Nanobody design against a DUF3291 domain-containing protein

A methionine in one of the target's loops lies against two of the nanobody's CDRs at once. The target is a DUF3291 domain-containing protein from the TACK group, possibly shown here as a single domain. Nothing was tested in a laboratory: all structures and binding effects are a model's predictions.

Target sequence: MGAVACPITLAEVAWRSLMEFDRHREYLALATYLPRKSWWAILSFIRQTRAIQSQLESSNGLLGYSLRAQLLGKKAWTLSVWKDEAALADFVQKAPHADTMKGLRPQLTNARRFVRWKVAGSGVPPKWDEALRRIEEEGSGP

Starting nanobody: EVQLVESGGGVVQPGGSLRLSCVASRIISSGSAMAWYRQTPGNQRDWLATITSGGNANYADSVKGRFTVSRDNAKNTVYLQMNSLRPEDTALYYCRDMWNNYWGQGTLVTVSS

The predicted pose of the binder on its target:
Amino acid sequence: MGAVACPITLAEVAWRSLMEFDRHREYLALATYLPRKSWWAILSFIRQTRAIQSQLESSNGLLGYSLRAQLLGKKAWTLSVWKDEAALADFVQKAPHADTMKGLRPQLTNARRFVRWKVAGSGVPPKWDEALRRIEEEGSGP
Amino acid sequence: EVQLVESGGGVVQPGGSLRLSCVASRIISSGSAMAWYRQTPGNQRDWLATITSGGNANYADSVKGRFTVSRDNAKNTVYLQMNSLRPEDTALYYCRDMWNNYWGQGTLVTVSS
């Protein structure tokens, strides 16, 4: 079956909107890059996706999220929007060390990235192209 | 001021069912996601399920297929239907308002023969 899917195929969890929000209010977007150590461990891929969703679904102040991953590759990403700085800080500070994420951490490389920016409610959900661009810029340095 | 009150806990045999309710004492935003958690002594609260304002739910692996969350926004109530209960489901069960970060006081579920 792998030979039939030679191109890198993206798996996606489409935007899951959790809360209503004010289109004119400012919110905080977060994009993460979660590169994996191995692409052929499909059970590890499923476990990683479940861990990420569990962490997101158990977080207060989350307006919505979307996930992307290369099905037969090493790259995965999250995109989320948060009510305020406190909610975002709580999620970011807990993510690398949270018990719900401990099964995920050994499967990831040290090249993980977290980027954040402000978005108006009218710009929710943020576009994936912008999120991916911001992730690339964070890693590129002068 | 919004307060959340859970009810419906009790003692049940393994394989049995219970339905928990979480009622807001005052009107809460129908736009907020609501969640259920449980806690055993000496442990952190474990997330079980989150239901969106539109009624779509997601579940922890440990309860998927056995528990169903639903909501009735007209009554400011969220439900947790628990089927095929096991001794390890014994815990205090809490609901949480995920926008305002309010918690209820909990309702005890004991699964024992």

Residues are numbered sequentially along each chain, without an antibody numbering scheme. At the start, the binder's CDR1 and CDR2 meet the target loop from R16 to E20, which holds that methionine, M19. CDR2 and the framework lie along the target helix bearing R50, S54, E57 and S58, while CDR3 reaches target M19, S58 to G61, and K83. Each candidate makes one replacement in the current lead, initially the starting nanobody.

1. What does A57R do in the binder's CDR2? Predicted binding is much weaker. The alanine only grazes target R16, and with arginine the model cannot place the binder reliably. A long, positive side chain may be hard to accommodate beside another arginine. The starting design remains the current lead.

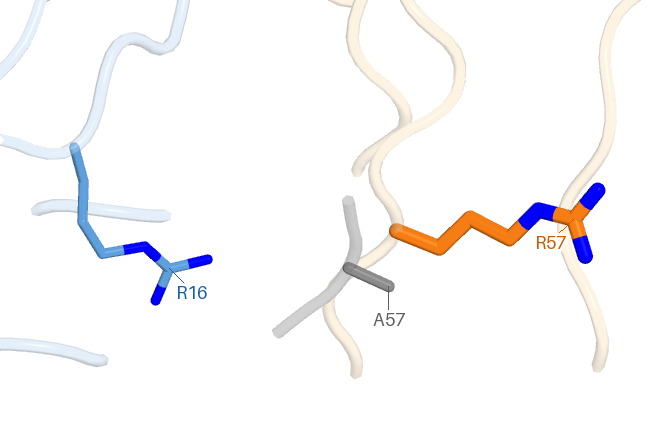
A57R beside target R16, with the old side chain in gray, the new one in orange and the target in blue. Each close-up shows one of several predicted models, with close polar atoms joined by dashes; the text counts only contacts that most of the models share.

2. How does A33R fare in CDR1? This candidate is predicted to bind far worse and is dropped. Binder A33 rests against target L18 and M19, whereas the arginine variant has no dependable docked structure. A close fit between a methyl group and two nonpolar residues probably leaves little room for bulk or charge.

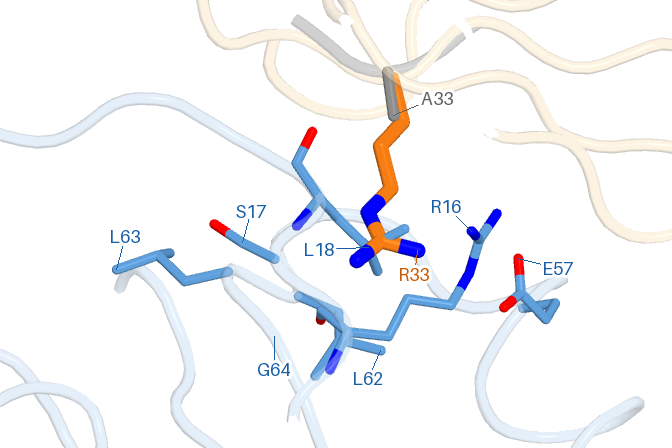
A33R laid onto the earlier design's pose, with target R16, S17, L18, E57, L62, L63 and G64.

3. What follows from A57V in CDR2? It is expected to enhance affinity greatly, and it becomes the current lead. Valine brushes target R16 as lightly as alanine does, but binder S53 gains hydrogen bonds to the backbone of target L18, one of them through its own backbone. The benefit may be indirect, with the compact, branched side chain holding CDR2 in a shape that suits the target loop.

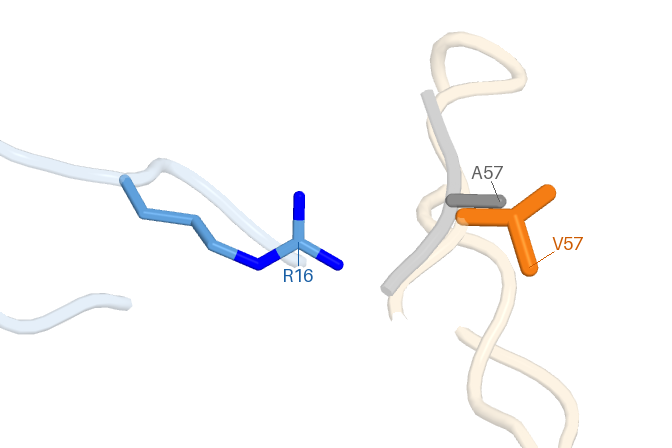
A57V with target R16.

4. What is the effect of G31R in CDR1? Predicted binding is stronger, so the current lead now carries R31 and V57. Glycine offers only a backbone-to-backbone hydrogen bond with target E20. Arginine keeps that bond, lies against the glutamate and forms a salt bridge with it. The added contact and opposite charge plausibly account for the gain.

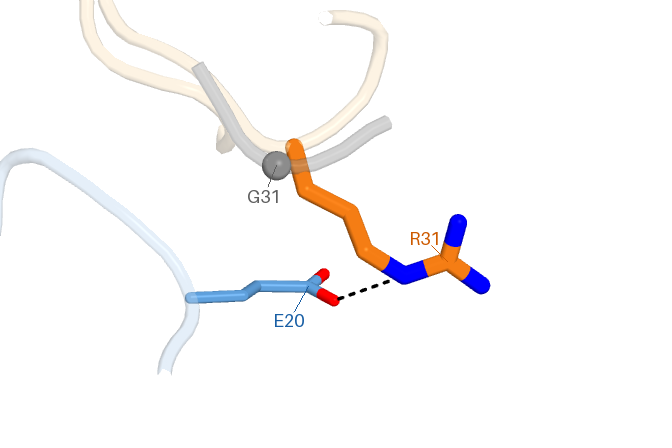
G31R with target E20.

5. Does S32T, also in CDR1, change anything? Predicted binding is about the same, and the replacement is not kept. Serine makes no persistent contact with the target. Threonine just reaches target M19, and binder S53 also settles against that methionine, but these additions seem too modest to matter.

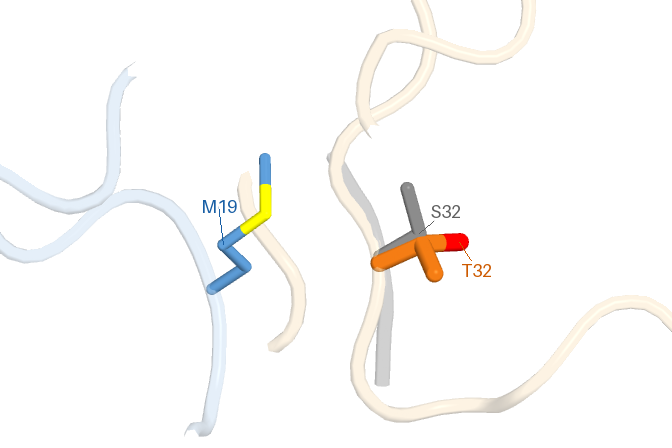
S32T with target M19.

6. How does N58R in CDR2 compare? It is expected to leave affinity essentially unchanged, so N58 stays. In the current lead, this asparagine touches target R16 and E57 and hydrogen-bonds to target E57 and Y65. Arginine leans on target Q53 and E57 and forms a salt bridge with the latter, but it brings positive charge near target R16. The Y65 bond goes, as does one bond from binder S53 to the target L18 backbone. Gains and losses appear to cancel.

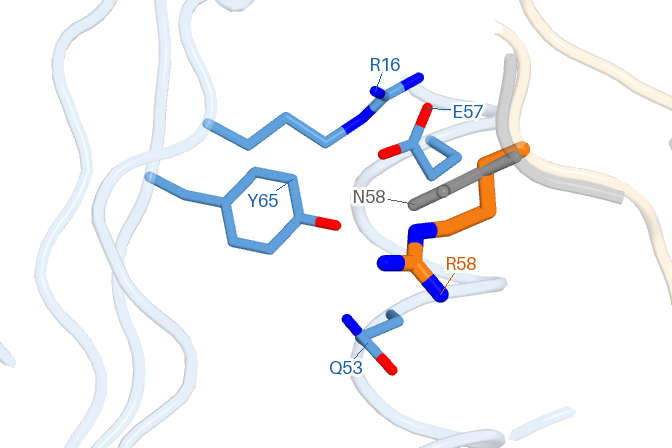
N58R with target R16, Q53, E57 and Y65.

7. What happens with R96E in CDR3? The candidate is predicted to bind much worse and is discarded. Binder R96 donates a hydrogen bond to the backbone of target S58, and with glutamate no convincing complex emerges. A carboxylate cannot donate that bond and would probably be repelled by the backbone oxygen.

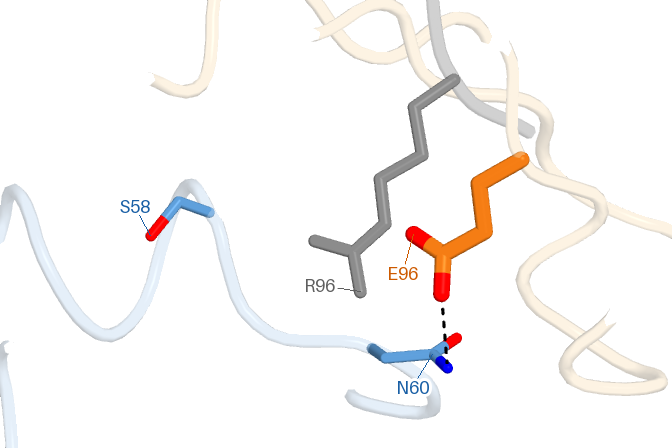
R96E with target S58 and N60.

8. Where does W99Y in CDR3 leave the design? Predicted binding is far weaker, and tryptophan is retained. Binder W99 lies against target M19, L63 and K83, with its backbone hydrogen-bonded to K83. Tyrosine keeps the M19 and K83 contacts and adds a hydrogen bond to target R25, but loses L63. Elsewhere, binder R31 loses its salt bridge to target E20, binder A33 its contact with target M19, and binder S53 one bond to target L18. The larger ring system seems to support the fit of the other CDRs too.

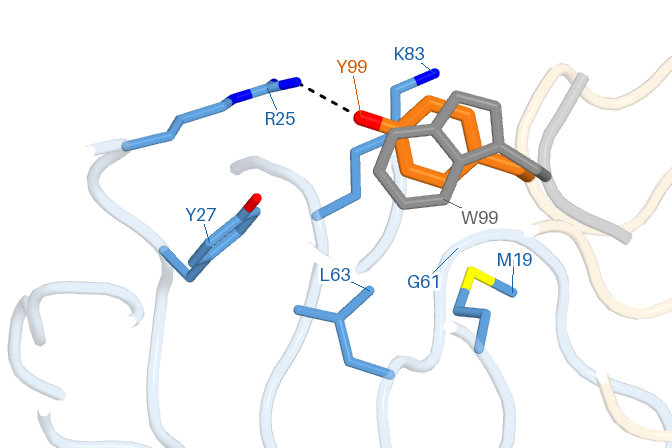
W99Y with target M19, R25, Y27, G61, L63 and K83.

9. What comes of T52A in CDR2? It is predicted to bind better, and A52 joins R31 and V57 in the current lead. Both threonine and alanine touch target L18. With alanine, the backbone of binder N56 recovers a hydrogen bond to target R16 that the starting design also has. The smaller side chain may let CDR2 sit more comfortably against the target loop.

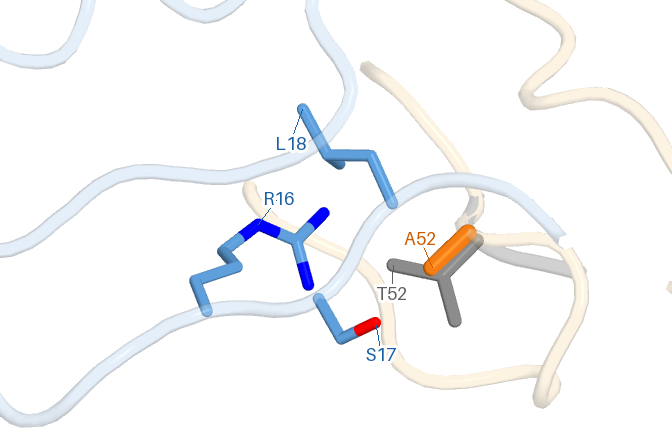
T52A with target R16, S17 and L18.

10. How does CDR1 respond to A33L? The replacement is expected to reduce affinity sharply and is not adopted. Alanine fits against target L18 and M19, while leucine leaves the binder's placement uncertain. Leucine is nonpolar like those neighbors, yet shares the outcome of arginine here, which points to size as the likely limit.

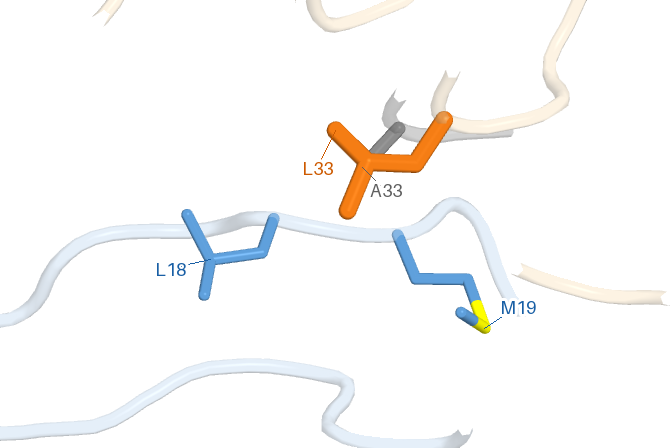
A33L with target L18 and M19.

11. What does N58T bring to CDR2? Predicted binding holds roughly level, and the current lead stands. Threonine preserves asparagine's contact and hydrogen bond with target E57. It trades close contact with target R16 for a hydrogen bond to it, and gives up the bond to target Y65. Asparagine, arginine and threonine all engage target E57, which may explain why they perform alike.

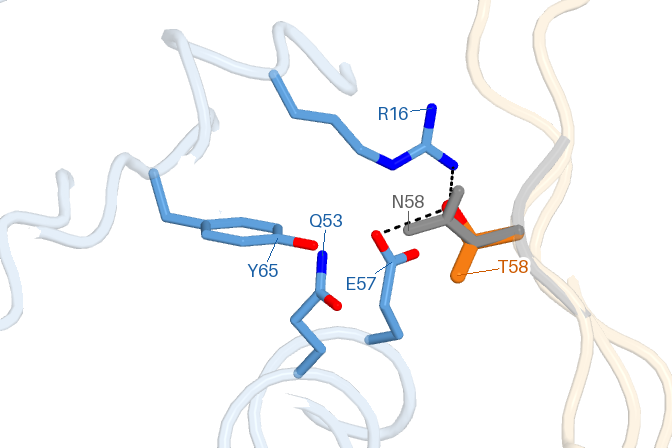
N58T with target R16, Q53, E57 and Y65.

12. What is the result of N56R in CDR2? This candidate is predicted to bind far worse, so N56 remains. The asparagine's backbone bonds to target R16, but arginine finds no lasting partner and the binder docks differently. Binder T50 and N58 lose contacts with target R16, and N58 also loses its hydrogen bond to target E57. Added length or positive charge near target R16 may be what dislodges CDR2.

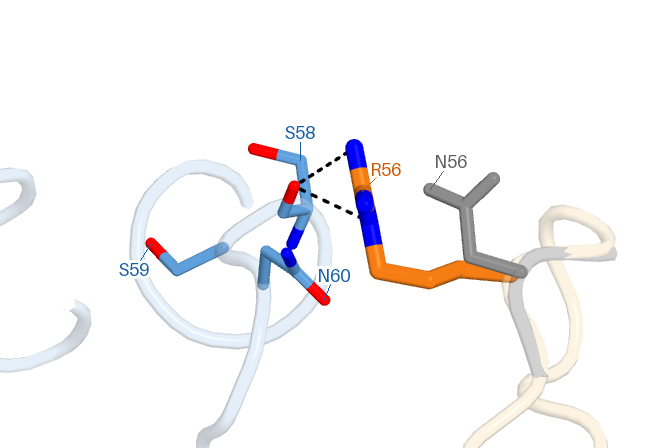
N56R with target S58, S59 and N60, the old binder laid onto the new pose.

13. How does V57L play out in CDR2? A large drop in affinity is expected, and valine stays. Both side chains only skim target R16. With leucine, however, binder T50 no longer rests on target E57, and binder N58 loses its contact with target R16 and its bond to target Y65. Taken with alanine and arginine, this suggests that valine's short, beta-branched shape supports CDR2, while longer side chains disturb it.

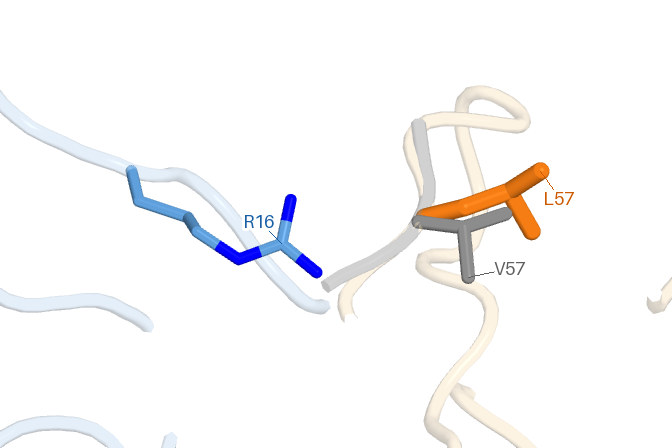
V57L with target R16.

14. What does W99S do in CDR3? Predicted binding is much weaker, and the candidate is set aside. Tryptophan spans target M19, L63 and K83, whereas serine yields no trustworthy binding arrangement. So small a side chain presumably leaves most of that surface uncovered.

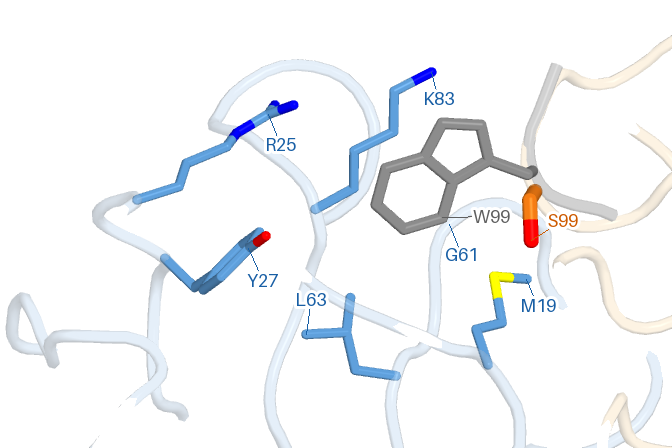
W99S laid onto the earlier design's pose, with target M19, R25, Y27, G61, L63 and K83.

15. What follows from N56P in CDR2? Little change in affinity is expected, and the replacement is not carried forward. Proline keeps the backbone hydrogen bond to target R16, presumably through its carbonyl, since it has no amide hydrogen. The asparagine side chain therefore seems dispensable, provided its substitute leaves the backbone in place, which arginine does not.

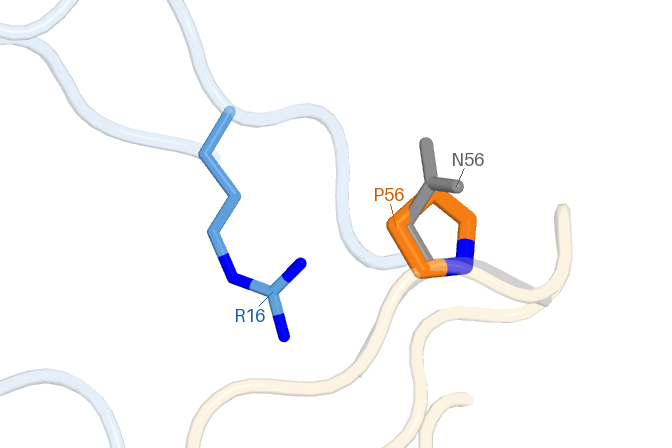
N56P with target R16.

16. How does R96I fare in CDR3? It is predicted to bind much worse, leaving the current lead unchanged. Arginine bonds to the backbone of target S58, and the isoleucine variant cannot be docked with any certainty. Since neutral and acidic substitutes both do poorly, the likely cost is losing arginine's long, positive hydrogen-bond donor.

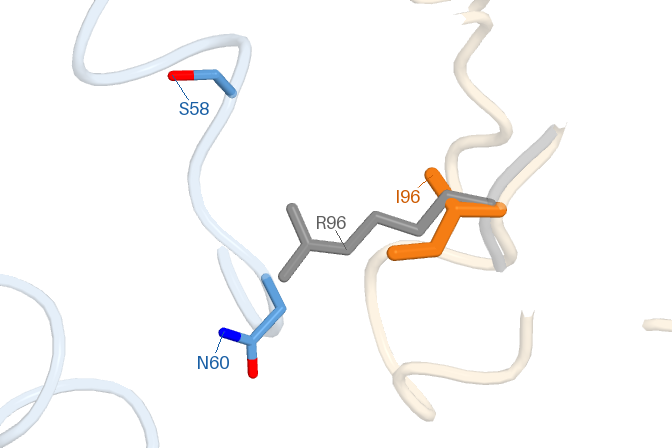
R96I laid onto the earlier design's pose, with target S58 and N60.

17. What is the effect of W99Q in CDR3? It is expected to reduce affinity greatly and is passed over. Tryptophan's contacts with target M19, L63 and K83 give way to a complex the model cannot resolve. Glutamine is longer than serine and can donate a hydrogen bond, but all three substitutes lack the broad indole face that this patch appears to need.

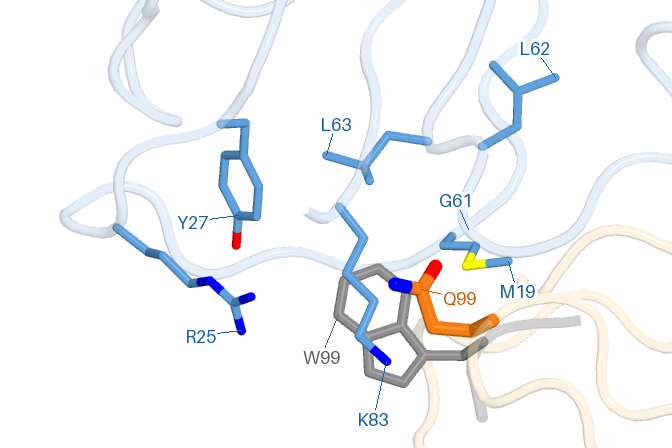
W99Q laid onto the earlier design's pose, with target M19, R25, Y27, G61, L62, L63 and K83.

18. Does S30P in CDR1 make a difference? Predicted binding is about equal, and serine is kept. Neither residue is in sustained contact with the target, and the loop apparently accepts proline's stiffer backbone without benefit or cost.

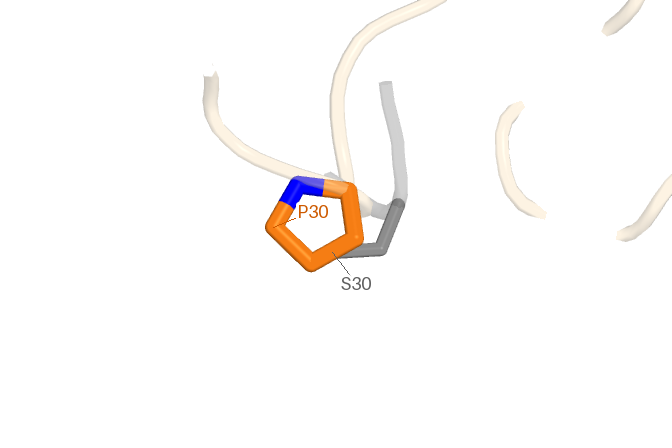
S30P, with no target residue close enough to be drawn.

The best design overall is candidate 9, which combines G31R, T52A and A57V. It is predicted to bind far better than the starting nanobody, and its interface is modelled with confidence.

Final nanobody: EVQLVESGGGVVQPGGSLRLSCVASRIISSRSAMAWYRQTPGNQRDWLATIASGGNVNYADSVKGRFTVSRDNAKNTVYLQMNSLRPEDTALYYCRDMWNNYWGQGTLVTVSS

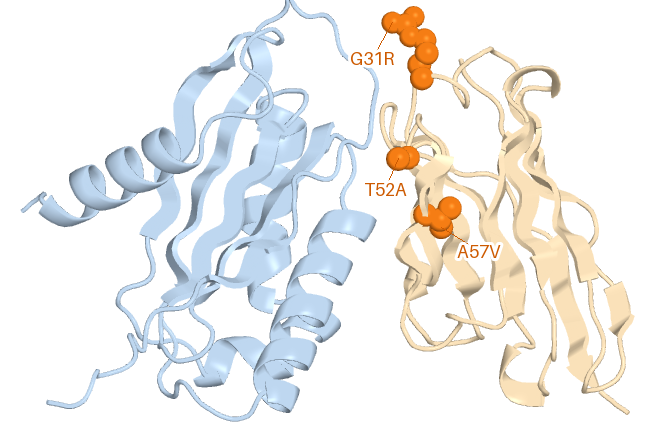
The whole final complex, with the target in pale blue, the binder in pale orange and the side chains that differ from the start as orange spheres.

The predictions favor a binder that follows the target's R16 to E20 loop closely, with backbone hydrogen bonds from binder positions 31, 50, 53 and 56. They prefer alanine at binder 33 and 52, against target L18, and valine at 57. Arginine suits binder 31 beside target E20, although the final model shows their close contact and backbone bond without the salt bridge. In CDR3, they favor tryptophan at 99 across target M19, L63 and K83, and arginine at 96 for the target S58 backbone.

Binder 58 accepts several polar side chains that reach target E57, while 30 and 32 tolerate the substitutes tried, as does 56 with proline. Binder Y37, W47, T50 and D61 hold the target helix, and binder M98 and N101 meet target S58 to G61, but none of these is varied, so their preferences are unknown. The predictions argue against bulk at binder 33, long side chains at 57, arginine at 56, and giving up either R96 or W99.